Biochemist: A phenylalanine sits among glutamates on the helical face of our target, an HTH DNA binding domain protein from unclassified Caudoviricetes.

The target reads: MSKQTEIDKLKRRIETLVYENKFLKRENDRLVKKNERMRKKEEQRMKKAEEEEKKELAYFIKQQRTSLDLTRAELARSIGVSSSRLLNYEKGEGRLEGMKEVSEKINDFRKGKNKR

The starting nanobody, numbered sequentially along its chain, reads: EVQLVESGGGLVQAGGSLGLSCSASGLVSTILRMGWYRQAPGKQREFVARISVDGTTRYADTVKGRFTISRDNAKNTVYLQMNSLKPEDTAVYYCSSLDSRGRRYWGQGTLVTVSS

Co-folded model of the target and the binder:
């Protein structure tokens, strides 16, 4: 087998690998873009779900306070939080974890009141 | 800790109607939302409808205009009125709730079969 025949065979191998590499690179770029779109969509879904839960929790906190016939200052004193923080939570403003914590303090306050 | 019990499932002909109910017990004062999911054989559980503590309702696109969720606060009970039923609505329907701590509870499920 001549050296020129080996060179031609290797050239055809290189051409095939170049086409395959280009195809795989395009496919990888497509999948990366698809995954990024899916990730952003999931982030927006999670953010919207959190905001919805905060709205529900804000309503709950205000409803619980009014059902106790308490002002914000009175409830804030009773559960050990600032009046301004309680106001923000009733408006749906604040961190979700903080709003859940306050809701639990309200639940505990109601339980203590019922045992008297 | 919230317990949920569904009722009202059964066999109904296509085009017919069926009402489901879900009674909540336990710490019901902590509930932020109640709703319905369904799972057909071999499929993933999917959202159907929910009602939030502030009265806001949400529906899956596949049931809008045909299903109505409502609540009786005095009985801590949520209802799902299902009209214009299709064989595709055949599934086990699960009641679900989300409480003020962010915990989700599920009922045992009730089977709805829609025959053609």
């Amino acid at each position: 087998m001549s050296k020129q025949t080996e060179i031609d065979k290797l050239k055809r191998r290189i051409e095939t690998l170049v086409y395959e590499n280009k195809f795989l690179k395009r496919e990888n770029d497509r999948l990366v873009k698809k995954n990024e779109r899916m990730r952003k969509k999931e982030e927006q879904r999670m953010k919207k779900a959190e905001e919805e839960e905060k709205k529900e929790l804000a309503y709950f906190i205000k409803q619980q306070r009014t059902s106790l016939d308490l002002t914000r200052a009175e409830l804030a004193r009773s559960i050990g939080v600032s009046s301004s923080r309680l106001l923000n939570y009733e408006k749906g403003e604040g961190r979700l974890e903080g709003m859940k914590e306050v809701s639990e303090k309200i639940n505990d306050f109601r339980k203590g009141k019922n045992k008297r | 800790e919230v317990q949920l019990v569904e009722s009202g499932g059964g066999l109904v002909q296509a085009g017919g109607s069926l009402g489901l109910s879900c009674s909540a017990s336990g710490l019901v004062s902590t509930i932020l939302r109640m709703g319905w999911y369904r799972q057909a054989p071999g499929k993933q559980r999917e959202f159907v409808a929910r009602i939030s503590v502030d009265g806001t309702t949400r529906y899956a696109d596949t049931v809008k205009g045909r299903f109505t969720i409502s609540r009786d606060n005095a009985k801590n009970t949520v209802y799902l009125q299902m009209n214009s039923l299709k064989p595709e609505d055949t599934a086990v329907y699960y009641c679900s709730s989300l409480d003020s701590r962010g915990r989700r509870y599920w009922g045992q499920g009730t089977l709805v079969t829609v025959s053609s």

Structural biologist: That is the target's Phe60. Nothing here has been made or measured; all structures and binding effects are predictions.

Biochemist: With the starting nanobody as the template, what should Arg33→Tyr in CDR1 do?

Structural biologist: It is expected to diminish binding greatly. Arg33 forms a salt bridge with target Glu56, which neutral tyrosine cannot replace, and the variant has no reliable pose.

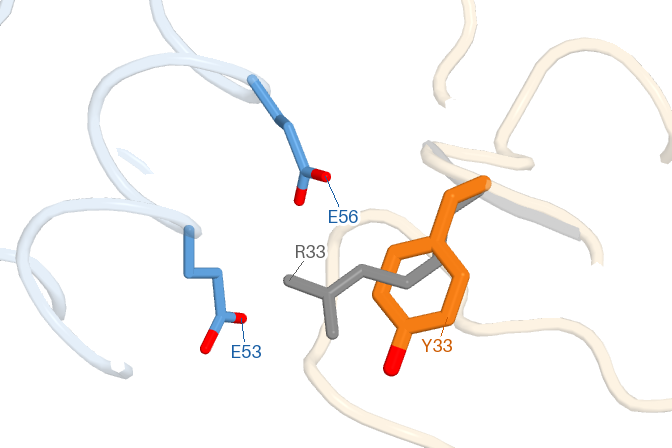
Arg33→Tyr overlaid on the earlier pose near target Glu53 and Glu56, with the old side chain gray, the new orange and target residues blue. Throughout, dashed lines are the polar contacts of just the one model drawn; the description keeps to bonds found in a majority of the models.

Biochemist: Is Arg50→Glu + Asp54→Glu in CDR2 bad news?

Structural biologist: Yes, very bad in the prediction. Arg50 pairs with target Glu52 and Asp54 rests on target Tyr59, but the variant cannot be placed confidently. Reversing a charge beside a glutamate plausibly causes repulsion, though both replacements could contribute.

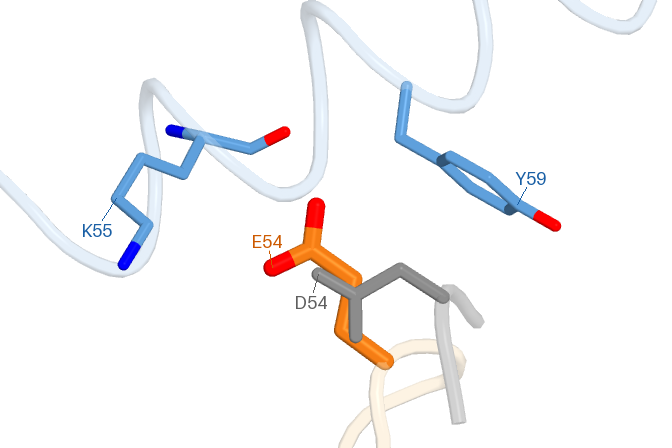
Asp54→Glu with target Lys55 and Tyr59.

Biochemist: Stronger, weaker or unchanged with Arg101→Thr in CDR3?

Structural biologist: Predicted stronger, so it becomes the template. Threonine still lies against target Glu104 but gives up arginine's salt bridge to it, and binder Ser100 loses a backbone hydrogen bond to target Ser103. The contacts don't explain the gain.

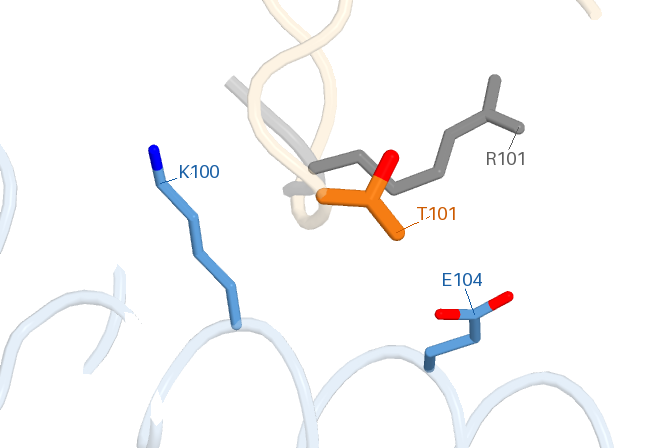
Arg101→Thr with target Lys100 and Glu104.

Biochemist: What is expected of Ser100→Ile next door?

Structural biologist: Enhanced binding in the model, and we carry it forward. Serine touches target Phe60 and hydrogen-bonds to target Asn107. Isoleucine trades that bond for packing across the target's Leu57, Phe60, Ser103 and Glu104, probably burying more nonpolar surface. Binder Arg33 and Leu98 also settle against target Glu56 and Glu53, respectively.

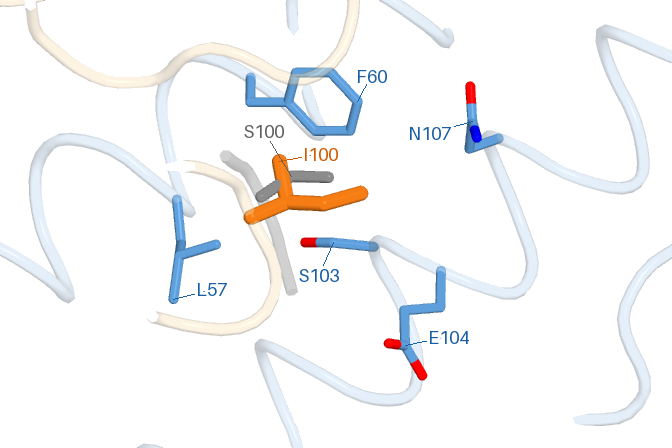
Ser100→Ile with target Leu57, Phe60, Ser103, Glu104 and Asn107.

Biochemist: Does Arg58→Lys + Thr101→Arg hurt?

Structural biologist: It is predicted to be about neutral, so the template stays. In CDR2, lysine only grazes target Glu52, where Arg58 makes a salt bridge. Arg101 adds bridges to target Glu97 and Glu104, so a loss and a gain may cancel.

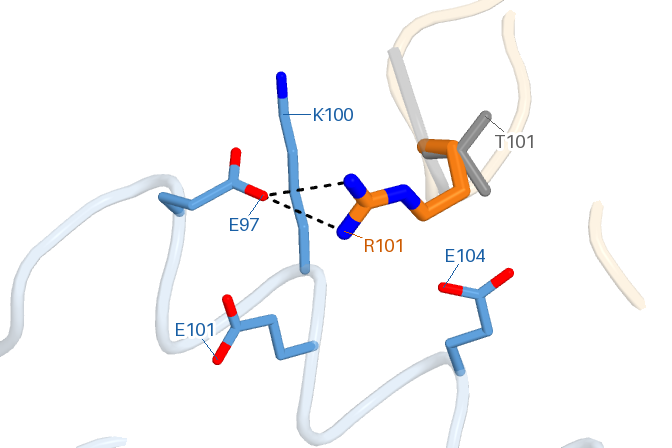
Thr101→Arg with target Glu97, Lys100, Glu101 and Glu104.

Biochemist: Where does Ile100→His + Gly102→Arg fall?

Structural biologist: Among the much weaker predicted binders, with no dependable pose. Polar histidine may suit the patch around target Leu57 and Phe60 poorly. Arginine may also crowd a spot where glycine just brushes target Glu53 and Lys100.

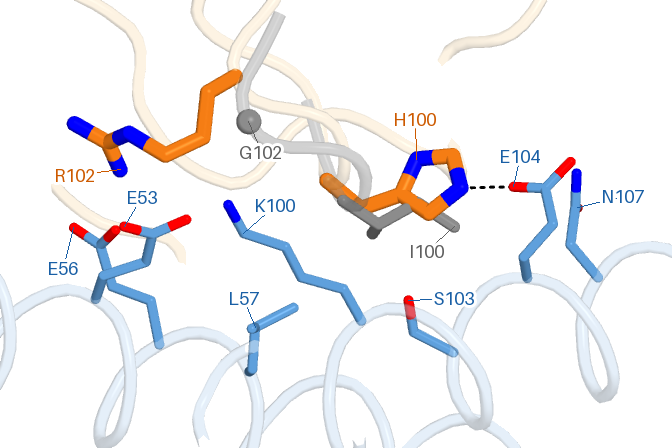
Ile100→His + Gly102→Arg with target Glu53, Glu56, Leu57, Lys100, Ser103, Glu104 and Asn107.

Biochemist: What would Asp54→Val + Arg58→Asn do?

Structural biologist: It is expected to diminish binding. Valine extends the contact from target Tyr59 to Lys55 and Glu56, but the target's Glu52 loses its salt bridges to both binder positions 50 and 58. Binder Leu32 also leaves target Leu57 and Phe60. New contacts, including a hydrogen bond from binder Thr56 to target Glu52, apparently fail to compensate.

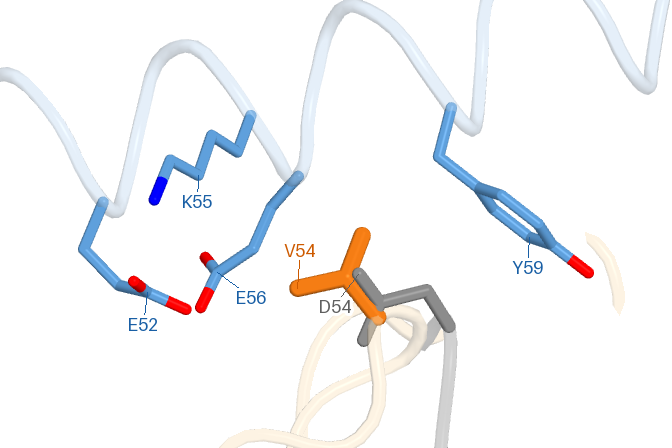
Asp54→Val with target Glu52, Lys55, Glu56 and Tyr59.

Biochemist: Good or bad news for Thr30→Ile + Asp54→Ala?

Structural biologist: Predicted binding is far worse, and no convincing pose emerges. Thr30 in CDR1 only skims target Phe60 and Asn107, while alanine offers target Tyr59 less surface than aspartate does. Neither replacement can be singled out.

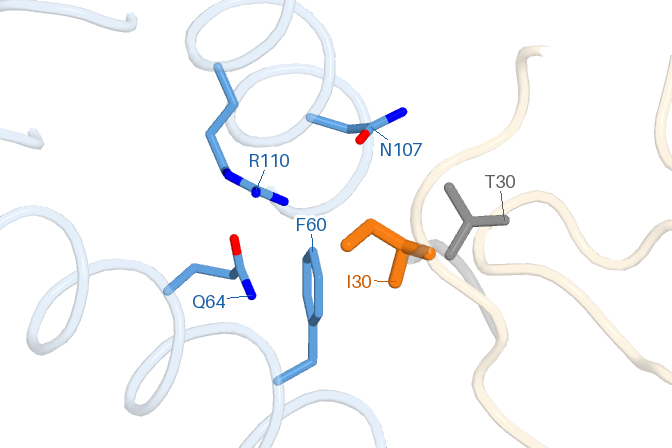
Thr30→Ile with target Phe60, Gln64, Asn107 and Arg110.

Biochemist: How would you class Asp54→Glu alone?

Structural biologist: As a much weaker predicted binder. The longer side chain keeps target Tyr59 and reaches Lys55, but brings its negative charge close to target Glu56. That repulsion may unsettle the neighbors: binder Arg58 loses its salt bridge, and Arg33 and Leu98 lose packing.

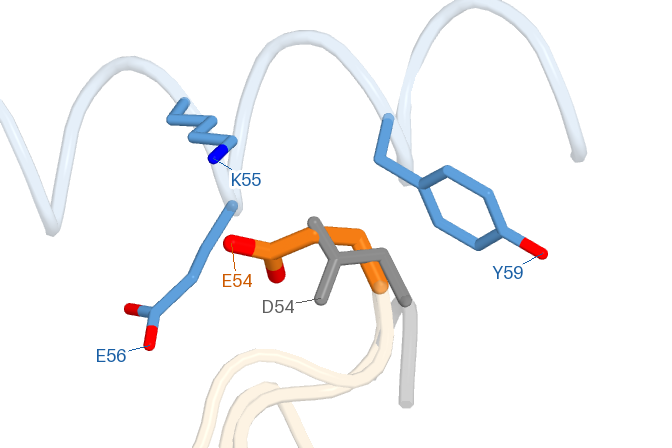
Asp54→Glu with target Lys55, Glu56 and Tyr59.

Biochemist: What effect should Arg33→Lys have?

Structural biologist: A large drop in expected binding, with no trustworthy pose. Arginine both packs against target Glu56 and pairs with its charge. Lysine is positive too, so arginine's reach and flat guanidinium group probably matter.

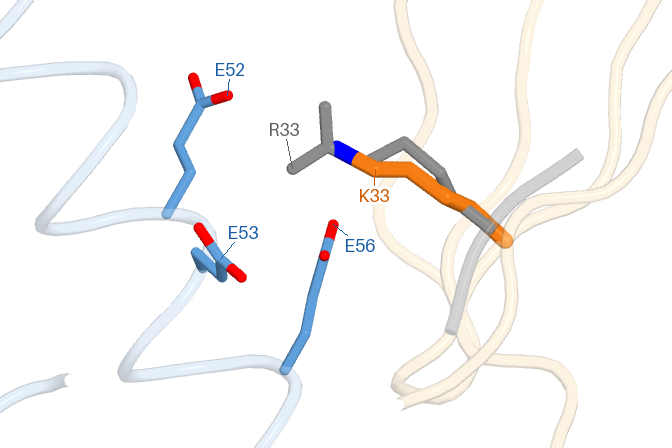
Arg33→Lys with target Glu52, Glu53 and Glu56.

Biochemist: Is Leu32→Tyr in CDR1 harmful?

Structural biologist: Yes, severely so in the model, which finds no secure placement. Leucine nestles against the target's Glu56, Leu57 and Phe60, where a rigid aromatic ring may not fit.

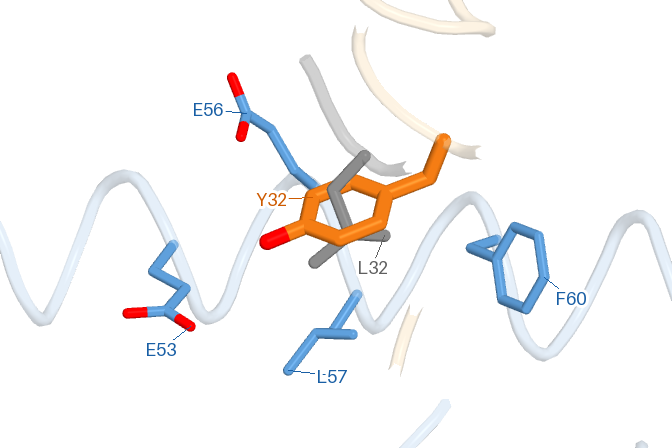
Leu32→Tyr with target Glu53, Glu56, Leu57 and Phe60.

Biochemist: Stronger, weaker or the same for Ser52→Tyr in CDR2?

Structural biologist: Predicted far weaker. Serine hydrogen-bonds to target Glu56; tyrosine still touches that residue but bonds to target Glu52 instead. Binder Arg50 loses its salt bridge, and Arg33 and Leu98 lose packing, suggesting that the ring displaces its neighbors.

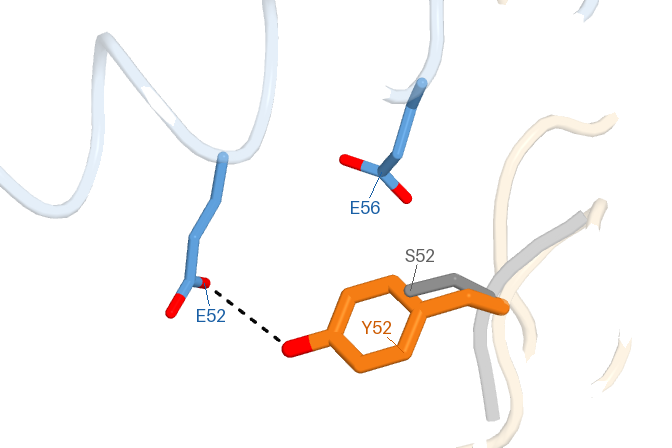
Ser52→Tyr with target Glu52 and Glu56.

Biochemist: What do you expect from Arg33→Tyr + Leu98→Phe?

Structural biologist: Greatly diminished binding, with no credible computed pose. The salt bridge to target Glu56 goes, and a ring replaces the CDR3 leucine lying against target Glu53. Arg33→Tyr does similar damage alone, so this says little about phenylalanine.

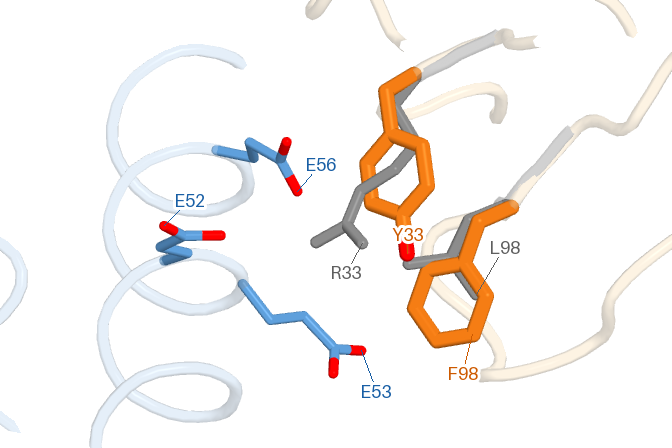
Arg33→Tyr + Leu98→Phe overlaid on the earlier pose near target Glu52, Glu53 and Glu56.

Biochemist: Is Thr101→Pro bad news?

Structural biologist: Yes, predicted binding falls sharply and the pose becomes uncertain. Threonine rests on target Glu104. Proline removes a backbone NH and restricts the chain, which could distort the loop carrying binder Ile100.

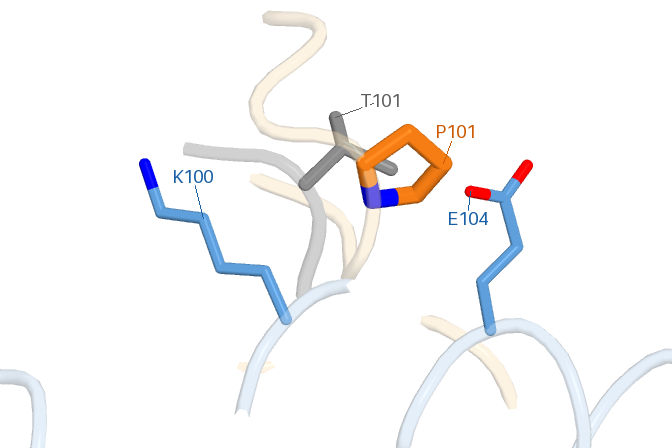
Thr101→Pro with target Lys100 and Glu104.

Biochemist: Which way does Ser29→Asp + Val53→Ile go?

Structural biologist: Toward stronger predicted binding, and both replacements enter the template. In CDR2, isoleucine keeps valine's contacts with target Glu56 and Tyr59 and adds Phe60. In CDR1, aspartate gives up serine's hydrogen bond to target Arg110 and only grazes Phe60. The extra packing is a plausible cause, but neither replacement is tried alone.

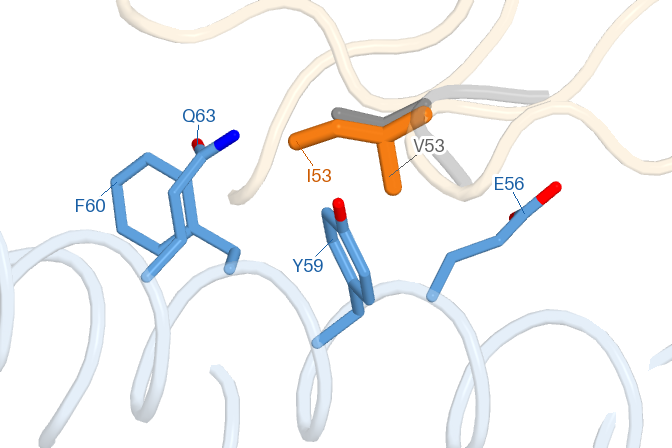
Val53→Ile with target Glu56, Tyr59, Phe60 and Gln63.

Biochemist: What should Thr101→Ser do?

Structural biologist: It is expected to have little effect, and threonine stays. Serine swaps packing on target Glu104 for a hydrogen bond to it, apparently an even trade.

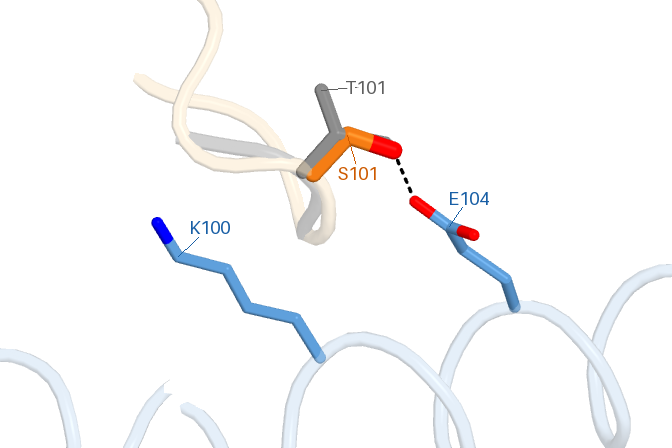
Thr101→Ser with target Lys100 and Glu104.

Biochemist: Does Ile53→Phe help or hurt?

Structural biologist: It hurts badly in the prediction. The ring keeps target Tyr59 and Phe60 and reaches Gln63, but leaves Glu56, while binder Arg33 and Leu98 lose packing. It may be too bulky for a space that takes valine or isoleucine.

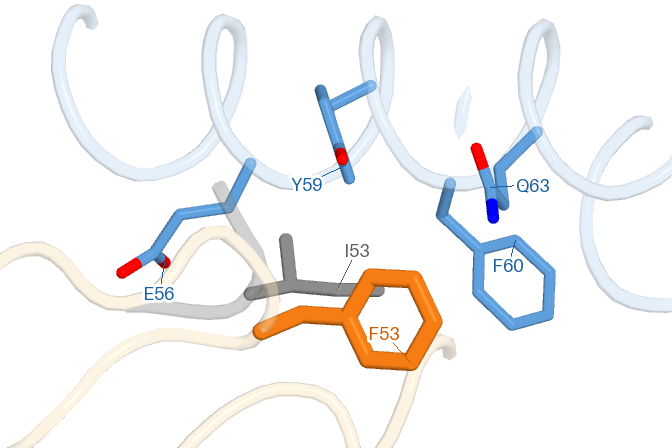
Ile53→Phe with target Glu56, Tyr59, Phe60 and Gln63.

Biochemist: And how does Arg33→Lys sort on this template?

Structural biologist: Far weaker again, as modelled. Lysine now bridges both target Glu52 and Glu56, but lacks arginine's packing on Glu56. Binder Arg58 loses its bridge to target Glu52, and Leu98 leaves target Glu53. Charge alone seems insufficient here.

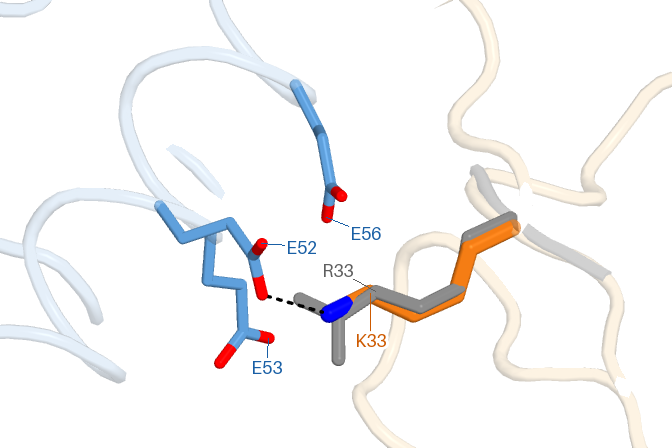
Arg33→Lys with target Glu52, Glu53 and Glu56.

Biochemist: Which design comes out best overall?

Structural biologist: The one carrying Ser29→Asp + Val53→Ile + Ser100→Ile + Arg101→Thr. It has a confident modelled interface and is predicted to bind far better than the start.

Its sequence is: EVQLVESGGGLVQAGGSLGLSCSASGLVDTILRMGWYRQAPGKQREFVARISIDGTTRYADTVKGRFTISRDNAKNTVYLQMNSLKPEDTAVYYCSSLDITGRRYWGQGTLVTVSS

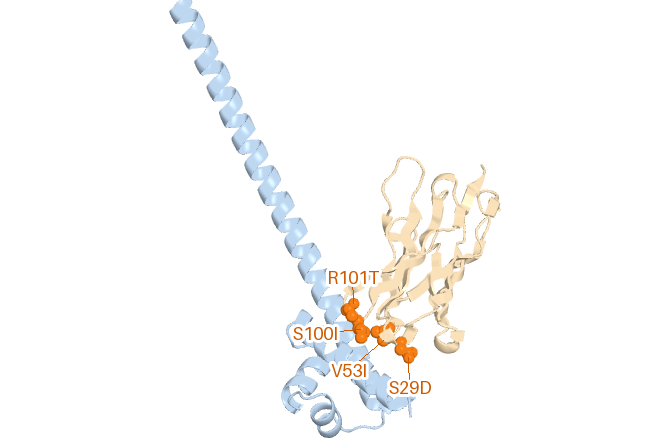
The final complex, with the target pale blue, the binder pale orange and the side chains that differ from the start as orange spheres.

Biochemist: So what does this target want from a binder?

Structural biologist: The predictions favor aliphatic side chains around the target's Phe60, supplied by binder Leu32, Ile53 and Ile100, with Leu98 against target Glu53. For the target's acidic residues, they favor binder Arg33 and a small Ser52 at Glu56, and binder Arg50 and Arg58 at Glu52. Binder Asp54 is best left against target Tyr59, and position 101 takes threonine or serine about equally, with no need for a salt bridge.

They disfavor aromatic rings at binder positions 32, 33, 52 and 53, lysine at 33, proline at 101, and a glutamate at 54 that brings like charge toward target Glu56.